Target, the DNA-binding TFAR19-related protein (PDCD5) from the TACK group: MSYPNSDDENNISQEKNSELKAQKEQMLKQLLSPDARSRLNNIRMVKPDLANLVETYLVNLAAQGKMSGQISDEQLKQILLSIQQPKRDFKINRV

Starting nanobody, numbered sequentially along its chain, as is the target: EVQLVESGGGLVQAGGSLRLSCAASGRGFAPLAMGWFRQAPGKERTFVARIYMLVGRTYYADSVKGRFTISRDNAKNTVYLQMNSLKPEDTAIYYCAAQGLLSSTEGFDYWGQGTQVTVSS

The predicted pose of the binder on its target:
Amino acid sequence: MSYPNSDDENNISQEKNSELKAQKEQMLKQLLSPDARSRLNNIRMVKPDLANLVETYLVNLAAQGKMSGQISDEQLKQILLSIQQPKRDFKINRV
Amino acid sequence: EVQLVESGGGLVQAGGSLRLSCAASGRGFAPLAMGWFRQAPGKERTFVARIYMLVGRTYYADSVKGRFTISRDNAKNTVYLQMNSLKPEDTAIYYCAAQGLLSSTEGFDYWGQGTQVTVSS
């Protein structure tokens, strides 16, 4: 008498998760400049929840067609400041 | 092309309320922040309120704290300014502004044409 093998369902789910992670990483390589990607990787080592928040935000914007370019390191710094409490007032248009 | 379109301005008596709306549109555009500025006749344009779109963190000028509330709807790329307990000194042209996610400079790079708010005594 033989029993059904449940490993096939687990393997299929694990393969799909690996493919989704690979797609996300490929998209992030296209969305972030090398300097920005390096900064985000360093942040991941210390604050992984913050890195996940930023990565998910960028991937979702790209999937919605709201990204028409690559995030520079300076733009990543501005994104990070928008999440964290700034230490000084944000500059406004003054002429 | 990015466009910011304000609506909701008008004439209101002191103590009254108004709600301004600003919709941002543009192919490939996402705002990092949106906000409101105002310019009274003969005066410089001044900051009123700002909201960062990712987490919804808000900032207000001291003169409007407790009376004005900025909020956002990310699905519509729209921000709102609920203005309560209005005073005659709130009379101004109110401008919507946006900082693009891909902007190369700090500050607001995109501006609406403005909507008039007039508060009578």
């Amino acid at each position: 008498m033989s029993y059904p093998n449940s490993d096939d369902e687990n393997n299929i789910s694990q393969e799909k998760n690996s493919e989704l992670k690979a797609q996300k990483e490929q998209m992030l390589k296209q969305l972030l400049s090398p300097d920005a990607r390096s900064r985000l990787n360093n942040i991941r080592m210390v604050k992984p929840d913050l890195a996940n928040l930023v990565e998910t935000y960028l991937v979702n914007l790209a999937a919605q067609g709201k990204m028409s370019g690559q995030i520079s390191d300076e733009q990543l710094k501005q994104i990070l400041l928008s999440i964290q409490q700034p230490k000084r007032d944000f500059k406004i248009n003054r002429v | 092309e990015v466009q910011l379109v304000e609506s909701g301005g008008g004439l209101v008596q002191a103590g009254g309320s108004l709600r301004l709306s600003c919709a941002a549109s543009g192919r490939g555009f996402a705002p990092l922040a949106m906000g409101w500025f105002r310019q009274a006749p003969g005066k410089e344009r001044t900051f009123v309120a700002r909201i960062y779109m990712l987490v919804g963190r808000t900032y207000y000028a001291d003169s409007v704290k407790g009376r004005f509330t900025i909020s956002r709807d990310n699905a519509k790329n729209t921000v709102y300014l609920q203005m309560n307990s209005l005073k005659p000194e709130d009379t101004a042209i109110y401008y919507c502004a946006a900082q693009g996610l891909l902007s190369s400079t700090e500050g607001f790079d995109y501006w609406g044409q403005g909507t008039q708010v007039t508060v009578s005594s």

The site combined hydrophobic helical residues of the target, including Leu53, Tyr57, Ile79 and Ile83, with a loop running from Gly65 to Ile71. All three nanobody CDRs reached the target. No binder here was made or tested; every structure and binding effect was predicted.

## Round 1: Tyr59Arg

Once Tyr59Arg was made in CDR2, the predicted interaction was strengthened. Tyr59 had only grazed target Pro86, and arginine only grazed Phe90. The benefit may have been indirect, since binder Gly28 and Arg57 gained hydrogen bonds to the backbones of target Gly65 and Leu81, respectively. This variant became the working design.

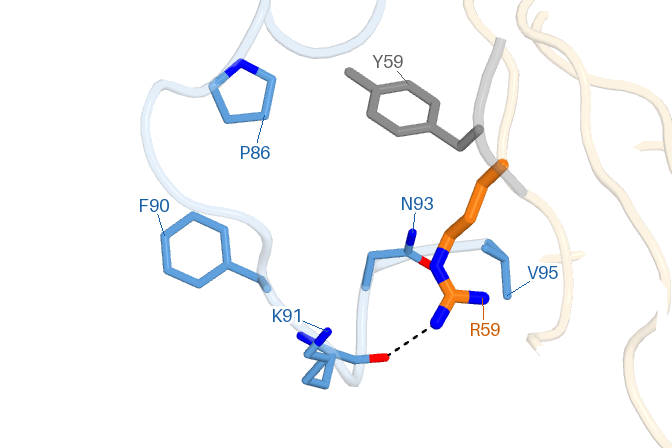
Tyr59Arg near target Pro86 and Phe90, with the old side chain gray, the new one orange and target residues blue. Each close-up shows one of several predicted models, with close polar atoms joined by dashes; the description keeps to bonds found in a majority of the models.

## Round 2: Phe29Tyr and Leu101Asn

The computed effect of Phe29Tyr with Leu101Asn was severely detrimental, leaving no reliable pose. In CDR1, Phe29 had merely brushed target Lys66, whereas Leu101 in CDR3 had packed against Met67, Ile71 and Ile79. Polar asparagine probably suited those hydrophobic neighbors poorly, though the paired changes could not be separated.

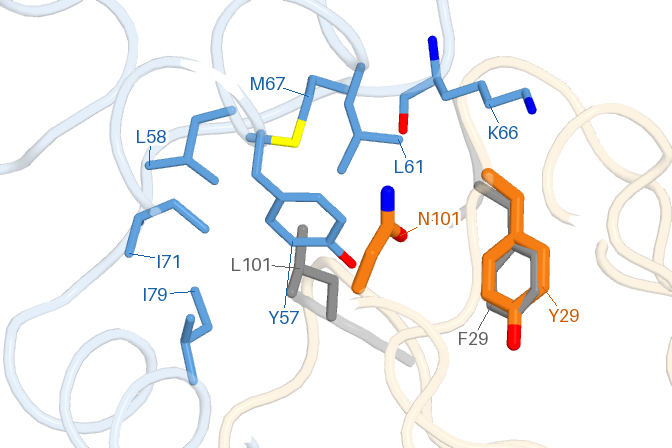
Phe29Tyr and Leu101Asn overlaid on the earlier pose, near target Lys66, Met67, Ile71 and Ile79.

## Round 3: Phe108Trp

With Phe108Trp, modelled target engagement fell below that of the working design. Neither ring at this CDR3 position held a steady target contact, and binder Leu102 gained packing against target Met67. The contacts did not explain the decline.

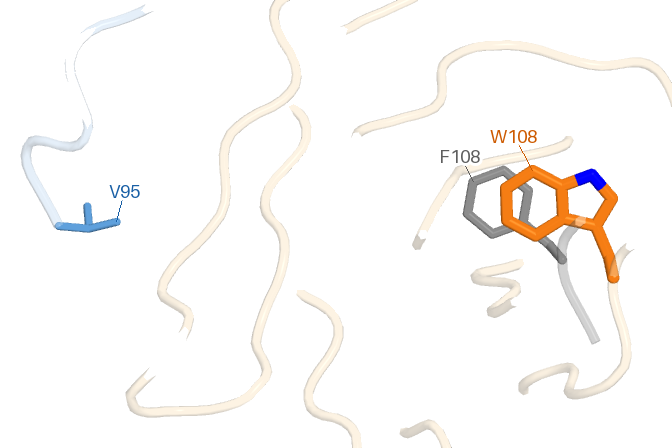
Phe108Trp, shown with target Val95.

## Round 4: Leu101Tyr

The Leu101Tyr variant was predicted to perform far worse than the working design and had no dependable pose. Tyrosine's larger, rigid ring probably could not fit where leucine had nestled among target Met67, Ile71 and Ile79.

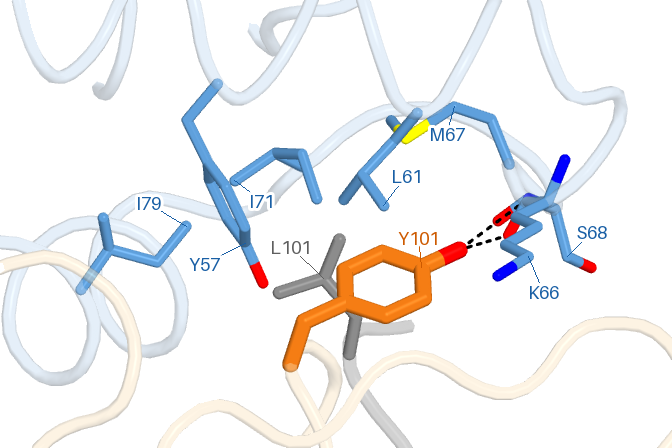
Leu101Tyr among target Tyr57, Met67, Ile71 and Ile79.

## Round 5: Tyr52Gly and Gly107Gln

Once Tyr52Gly and Gly107Gln were made, the predicted interaction was badly undermined, and no convincing pose remained. Glycine removed the CDR2 ring that had rested on target Ser82. Gly107 in CDR3 had made no steady contact, but replacing it could have restricted the loop's backbone. Either change might have been responsible.

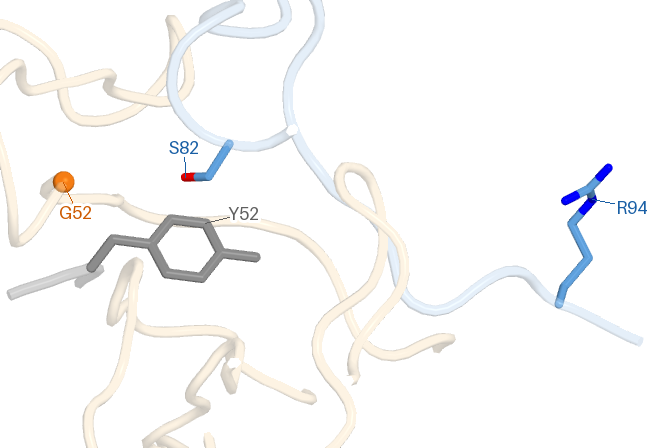
Tyr52Gly, shown with target Ser82 and Arg94.

## Round 6: Arg50Asn and Leu54His

The effect of Arg50Asn with Leu54His on modelled binding was strongly detrimental, and the pose became uncertain. Within CDR2, Arg50 had lacked a steady contact, while Leu54 had packed against target Leu53, Tyr57 and Ile83. A polar histidine on this hydrophobic patch was a plausible cause, but was not tried alone.

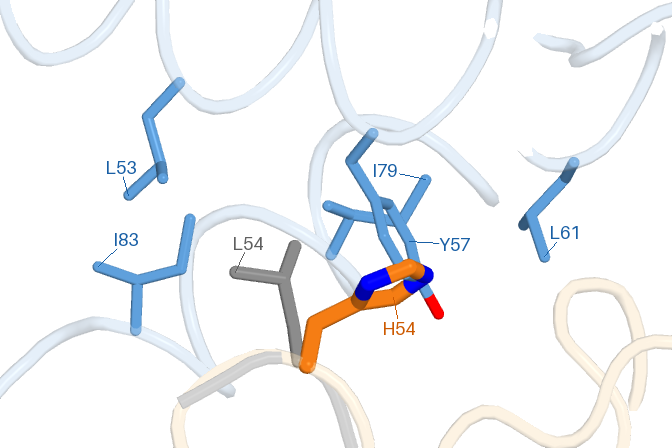
Leu54His overlaid on the earlier pose, near target Leu53, Tyr57 and Ile83.

## Round 7: Leu102Gln

Leu102Gln improved predicted engagement relative to the working design. This CDR3 leucine had packed on target Gly69 and Ile71 and made a backbone hydrogen bond to Gln75. Glutamine kept that bond, packed against Met67, Ser68, Ile71 and Gln75, and hydrogen-bonded to the backbones of Ser68, Gly69 and Gln70.

A loop exposes peptide groups that an amide can bond to and leucine cannot, which probably explained the gain. In CDR1, Ala30 gained a backbone bond with target Lys66, while Gly28 lost one to Ser68. The change joined Tyr59Arg in the working design.

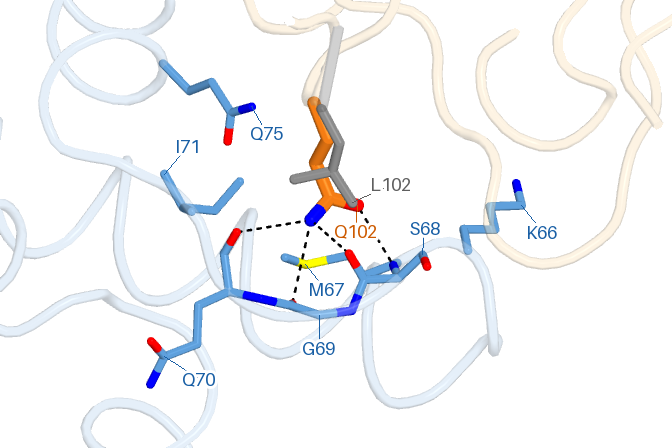
Leu102Gln beside the target loop from Lys66 to Ile71 and Gln75.

## Round 8: Leu54Gln

Against the target, the Leu54Gln variant was computed to perform far worse than the working design, with no trustworthy pose. The amide that had suited the target loop here replaced a leucine facing Leu53, Tyr57 and Ile83. Burying it there probably cost hydrogen bonds to water without supplying replacements.

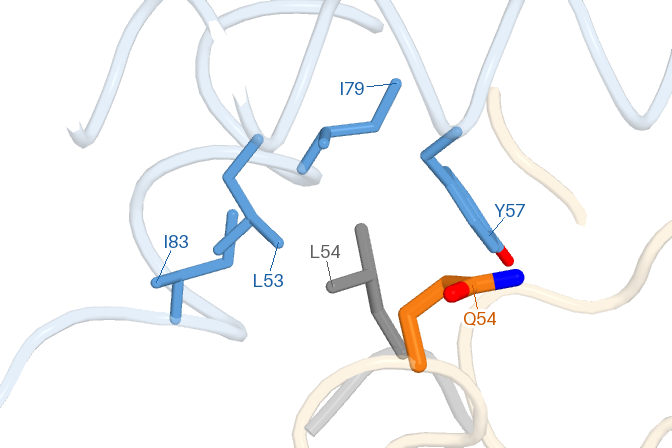
Leu54Gln overlaid on the earlier pose, near target Leu53, Tyr57 and Ile83.

## Round 9: Leu54Ala and Arg57Leu

Once Leu54Ala and Arg57Leu were made in CDR2, the predicted interaction was weakened. Alanine still touched target Tyr57 and Ile83 but no longer reached Leu53. Binder Arg57 had hydrogen-bonded to the backbones of target Leu81, Ser82 and Gln84; leucine, lacking side-chain donors, simply packed on Gln85. Either loss may have outweighed a new bond from binder Asn77 to target Lys66.

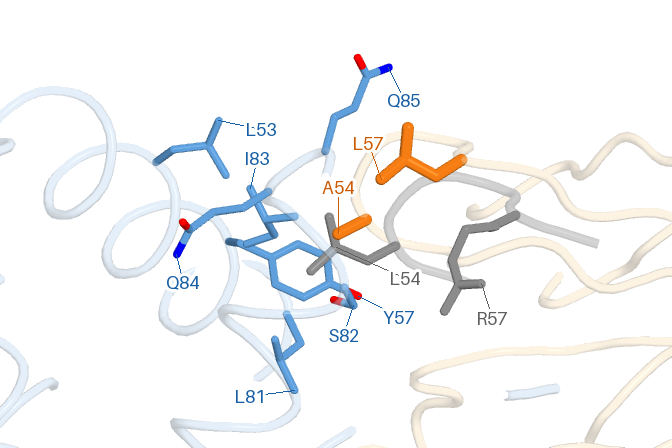
Leu54Ala and Arg57Leu near target Leu53, Tyr57 and Leu81 through Gln85.

## Round 10: Leu101Ala

The predicted effect of Leu101Ala was sharply detrimental, and no reliable pose was found. A methyl group probably could not fill the space leucine had occupied against target Ile71 and Ile79. Together with the tyrosine result, this suggested that size mattered here alongside hydrophobicity.

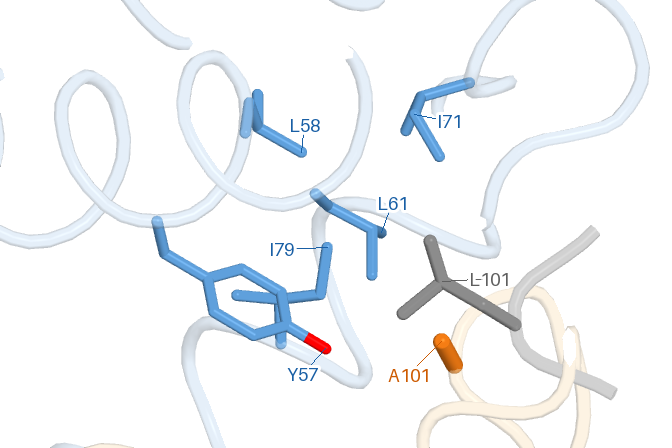
Leu101Ala among target Tyr57, Leu61, Ile71 and Ile79.

## Round 11: Tyr52Phe and Leu54Ile

With Tyr52Phe and Leu54Ile, computed engagement dropped far below that of the working design. Phenylalanine kept the packing on target Ser82, and isoleucine kept Tyr57 and Ile83 but missed Leu53. Although binder Leu101 gained contact with target Gln75, binder residues 28 to 30 lost their backbone bonds with target Gly65 and Lys66. Two conservative changes had apparently disturbed a distant part of the interface.

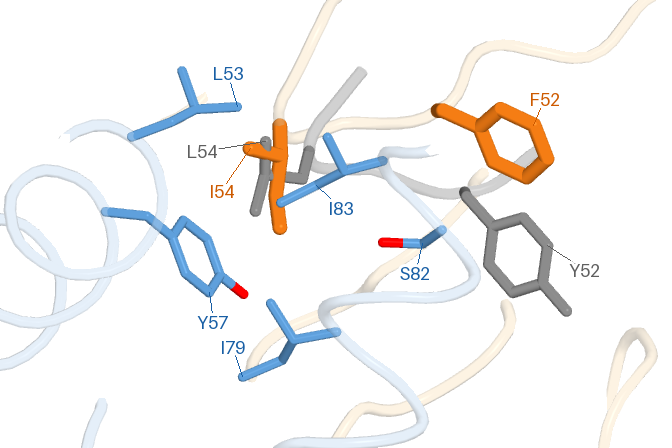
Tyr52Phe and Leu54Ile near target Leu53, Tyr57, Ser82 and Ile83.

## Round 12: Leu54Ile

The variant carrying only Leu54Ile was predicted to perform far worse than the working design. The contact with target Leu53 and the three CDR1 backbone bonds vanished again, so those losses had not required Tyr52Phe. New contacts from binder Phe37, Asn77 and Gln99 did not compensate. Isoleucine branches closer to the backbone than leucine, which may have shifted the fit in this sequence context.

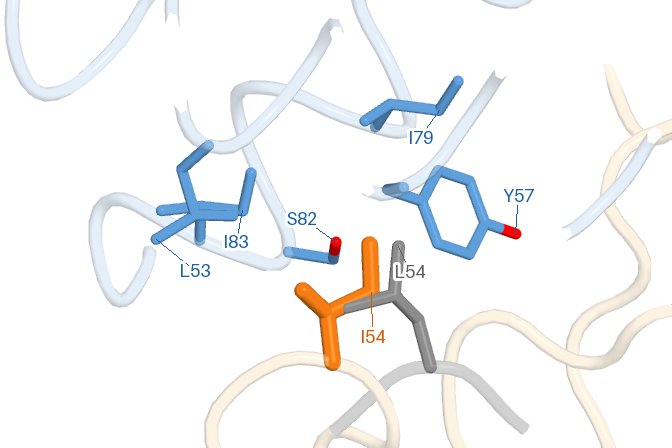
Leu54Ile beside target Leu53, Tyr57 and Ile83.

## Round 13: Leu32Tyr and Leu54Ile

Once Leu32Tyr and Leu54Ile were combined, the modelled interaction was severely undermined, leaving no credible pose. Leu32 in CDR1 had packed against target Gln78, Ile79 and Ser82, where tyrosine may have been too bulky. However, Leu54Ile alone had already caused a large predicted loss.

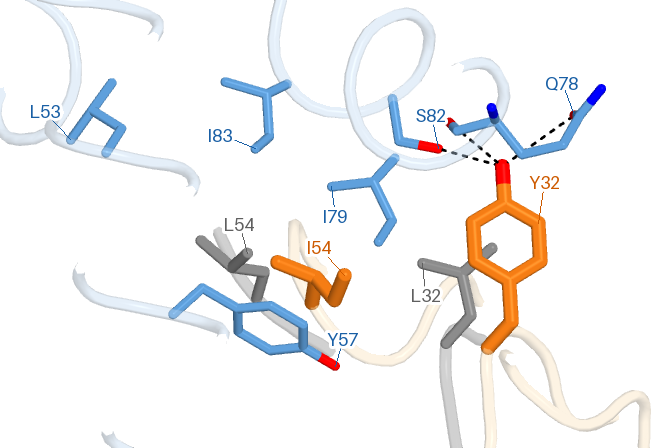
Leu32Tyr and Leu54Ile near target Leu53, Tyr57, Gln78, Ile79 and Ser82.

## Round 14: Leu32Phe

The effect of Leu32Phe on predicted binding was markedly detrimental. Phenylalanine touched the same target residues as leucine, Gln78, Ile79 and Ser82, so the contacts offered no explanation. A flat ring may simply have fitted this helical surface less well.

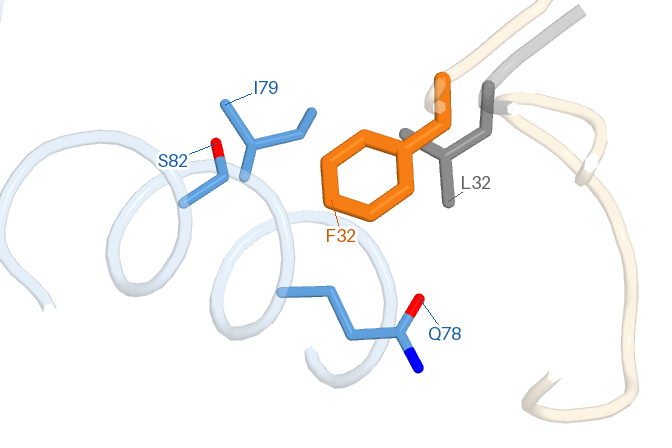
Leu32Phe against target Gln78, Ile79 and Ser82.

## Round 15: Tyr52Asp and Arg57Lys

Tyr52Asp with Arg57Lys greatly reduced modelled engagement relative to the working design. Aspartate traded packing on target Ser82 for a hydrogen bond. Lysine kept the positive charge but lost arginine's bonds to the target backbone, only skimming Ile83, Gln84 and Gln85; arginine's broader array of donors may have mattered. Despite new contacts elsewhere, binder Phe29 and Leu54 also lost hold of target Lys66 and Leu53, respectively. Neither change could be singled out.

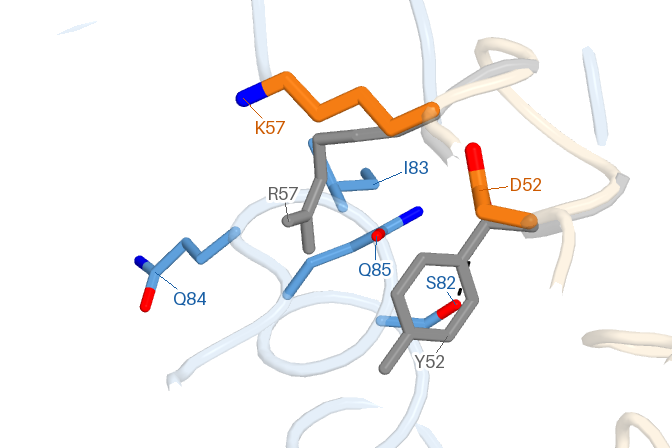
Tyr52Asp and Arg57Lys near target Ser82 through Gln85, with the old binder overlaid on the new pose.

## Round 16: Leu54Ile and Ser104Thr

The variant with Leu54Ile and Ser104Thr was predicted to perform better than the working design, and both changes were kept. Isoleucine now reached target Leu53 as well as Tyr57 and Ile83, and the CDR1 backbone bonds survived, although binder Leu101 lost contact with target Ile71.

Only Ser104Thr distinguished this variant from that of round 12, yet neither serine nor threonine steadily touched the target. Threonine may have shaped CDR3 so that isoleucine could be accommodated, but the contacts did not establish this.

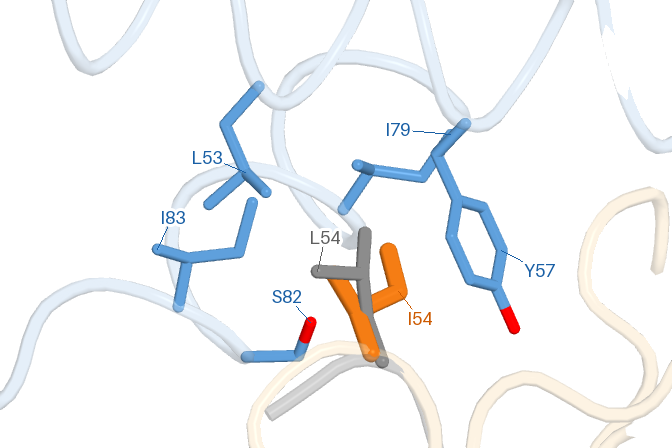
Leu54Ile among target Leu53, Tyr57, Ile79 and Ile83.

## The final design and its site

The best design carried Leu54Ile, Tyr59Arg, Leu102Gln and Ser104Thr. It had a confidently modelled interface and was predicted to bind far better than the starting nanobody.

Final sequence: EVQLVESGGGLVQAGGSLRLSCAASGRGFAPLAMGWFRQAPGKERTFVARIYMIVGRTRYADSVKGRFTISRDNAKNTVYLQMNSLKPEDTAIYYCAAQGLQSTTEGFDYWGQGTQVTVSS

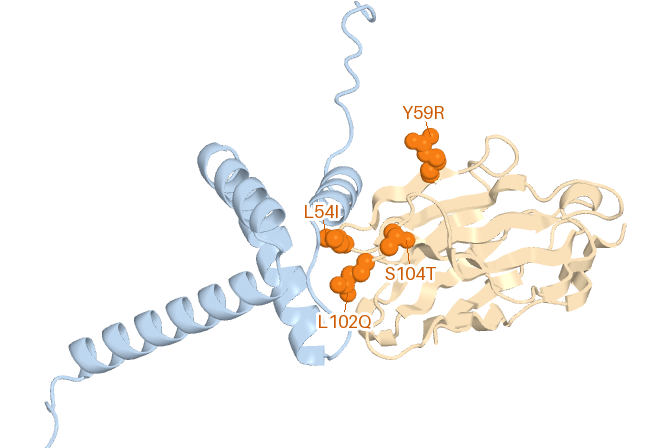
The final complex, with the target pale blue, the binder pale orange and the changed side chains as orange spheres.

The predictions favored medium-sized aliphatic side chains on the target's helices: leucine at binder positions 32 and 101, both against target Ile79, and leucine at 54 against Leu53, Tyr57 and Ile83. Isoleucine at 54 was favored only alongside Thr104. The target loop favored backbone hydrogen bonding, supplied by binder Gln102 and residues 28 to 30. Arginine was preferred at 59, and the best designs retained Tyr52 and Arg57, though replacements for these two were never tried alone.

The predictions argued against aromatic rings at 32 and 101, alanine at 101, tryptophan at 108, and polar side chains facing the hydrophobic surfaces at 54 and 101.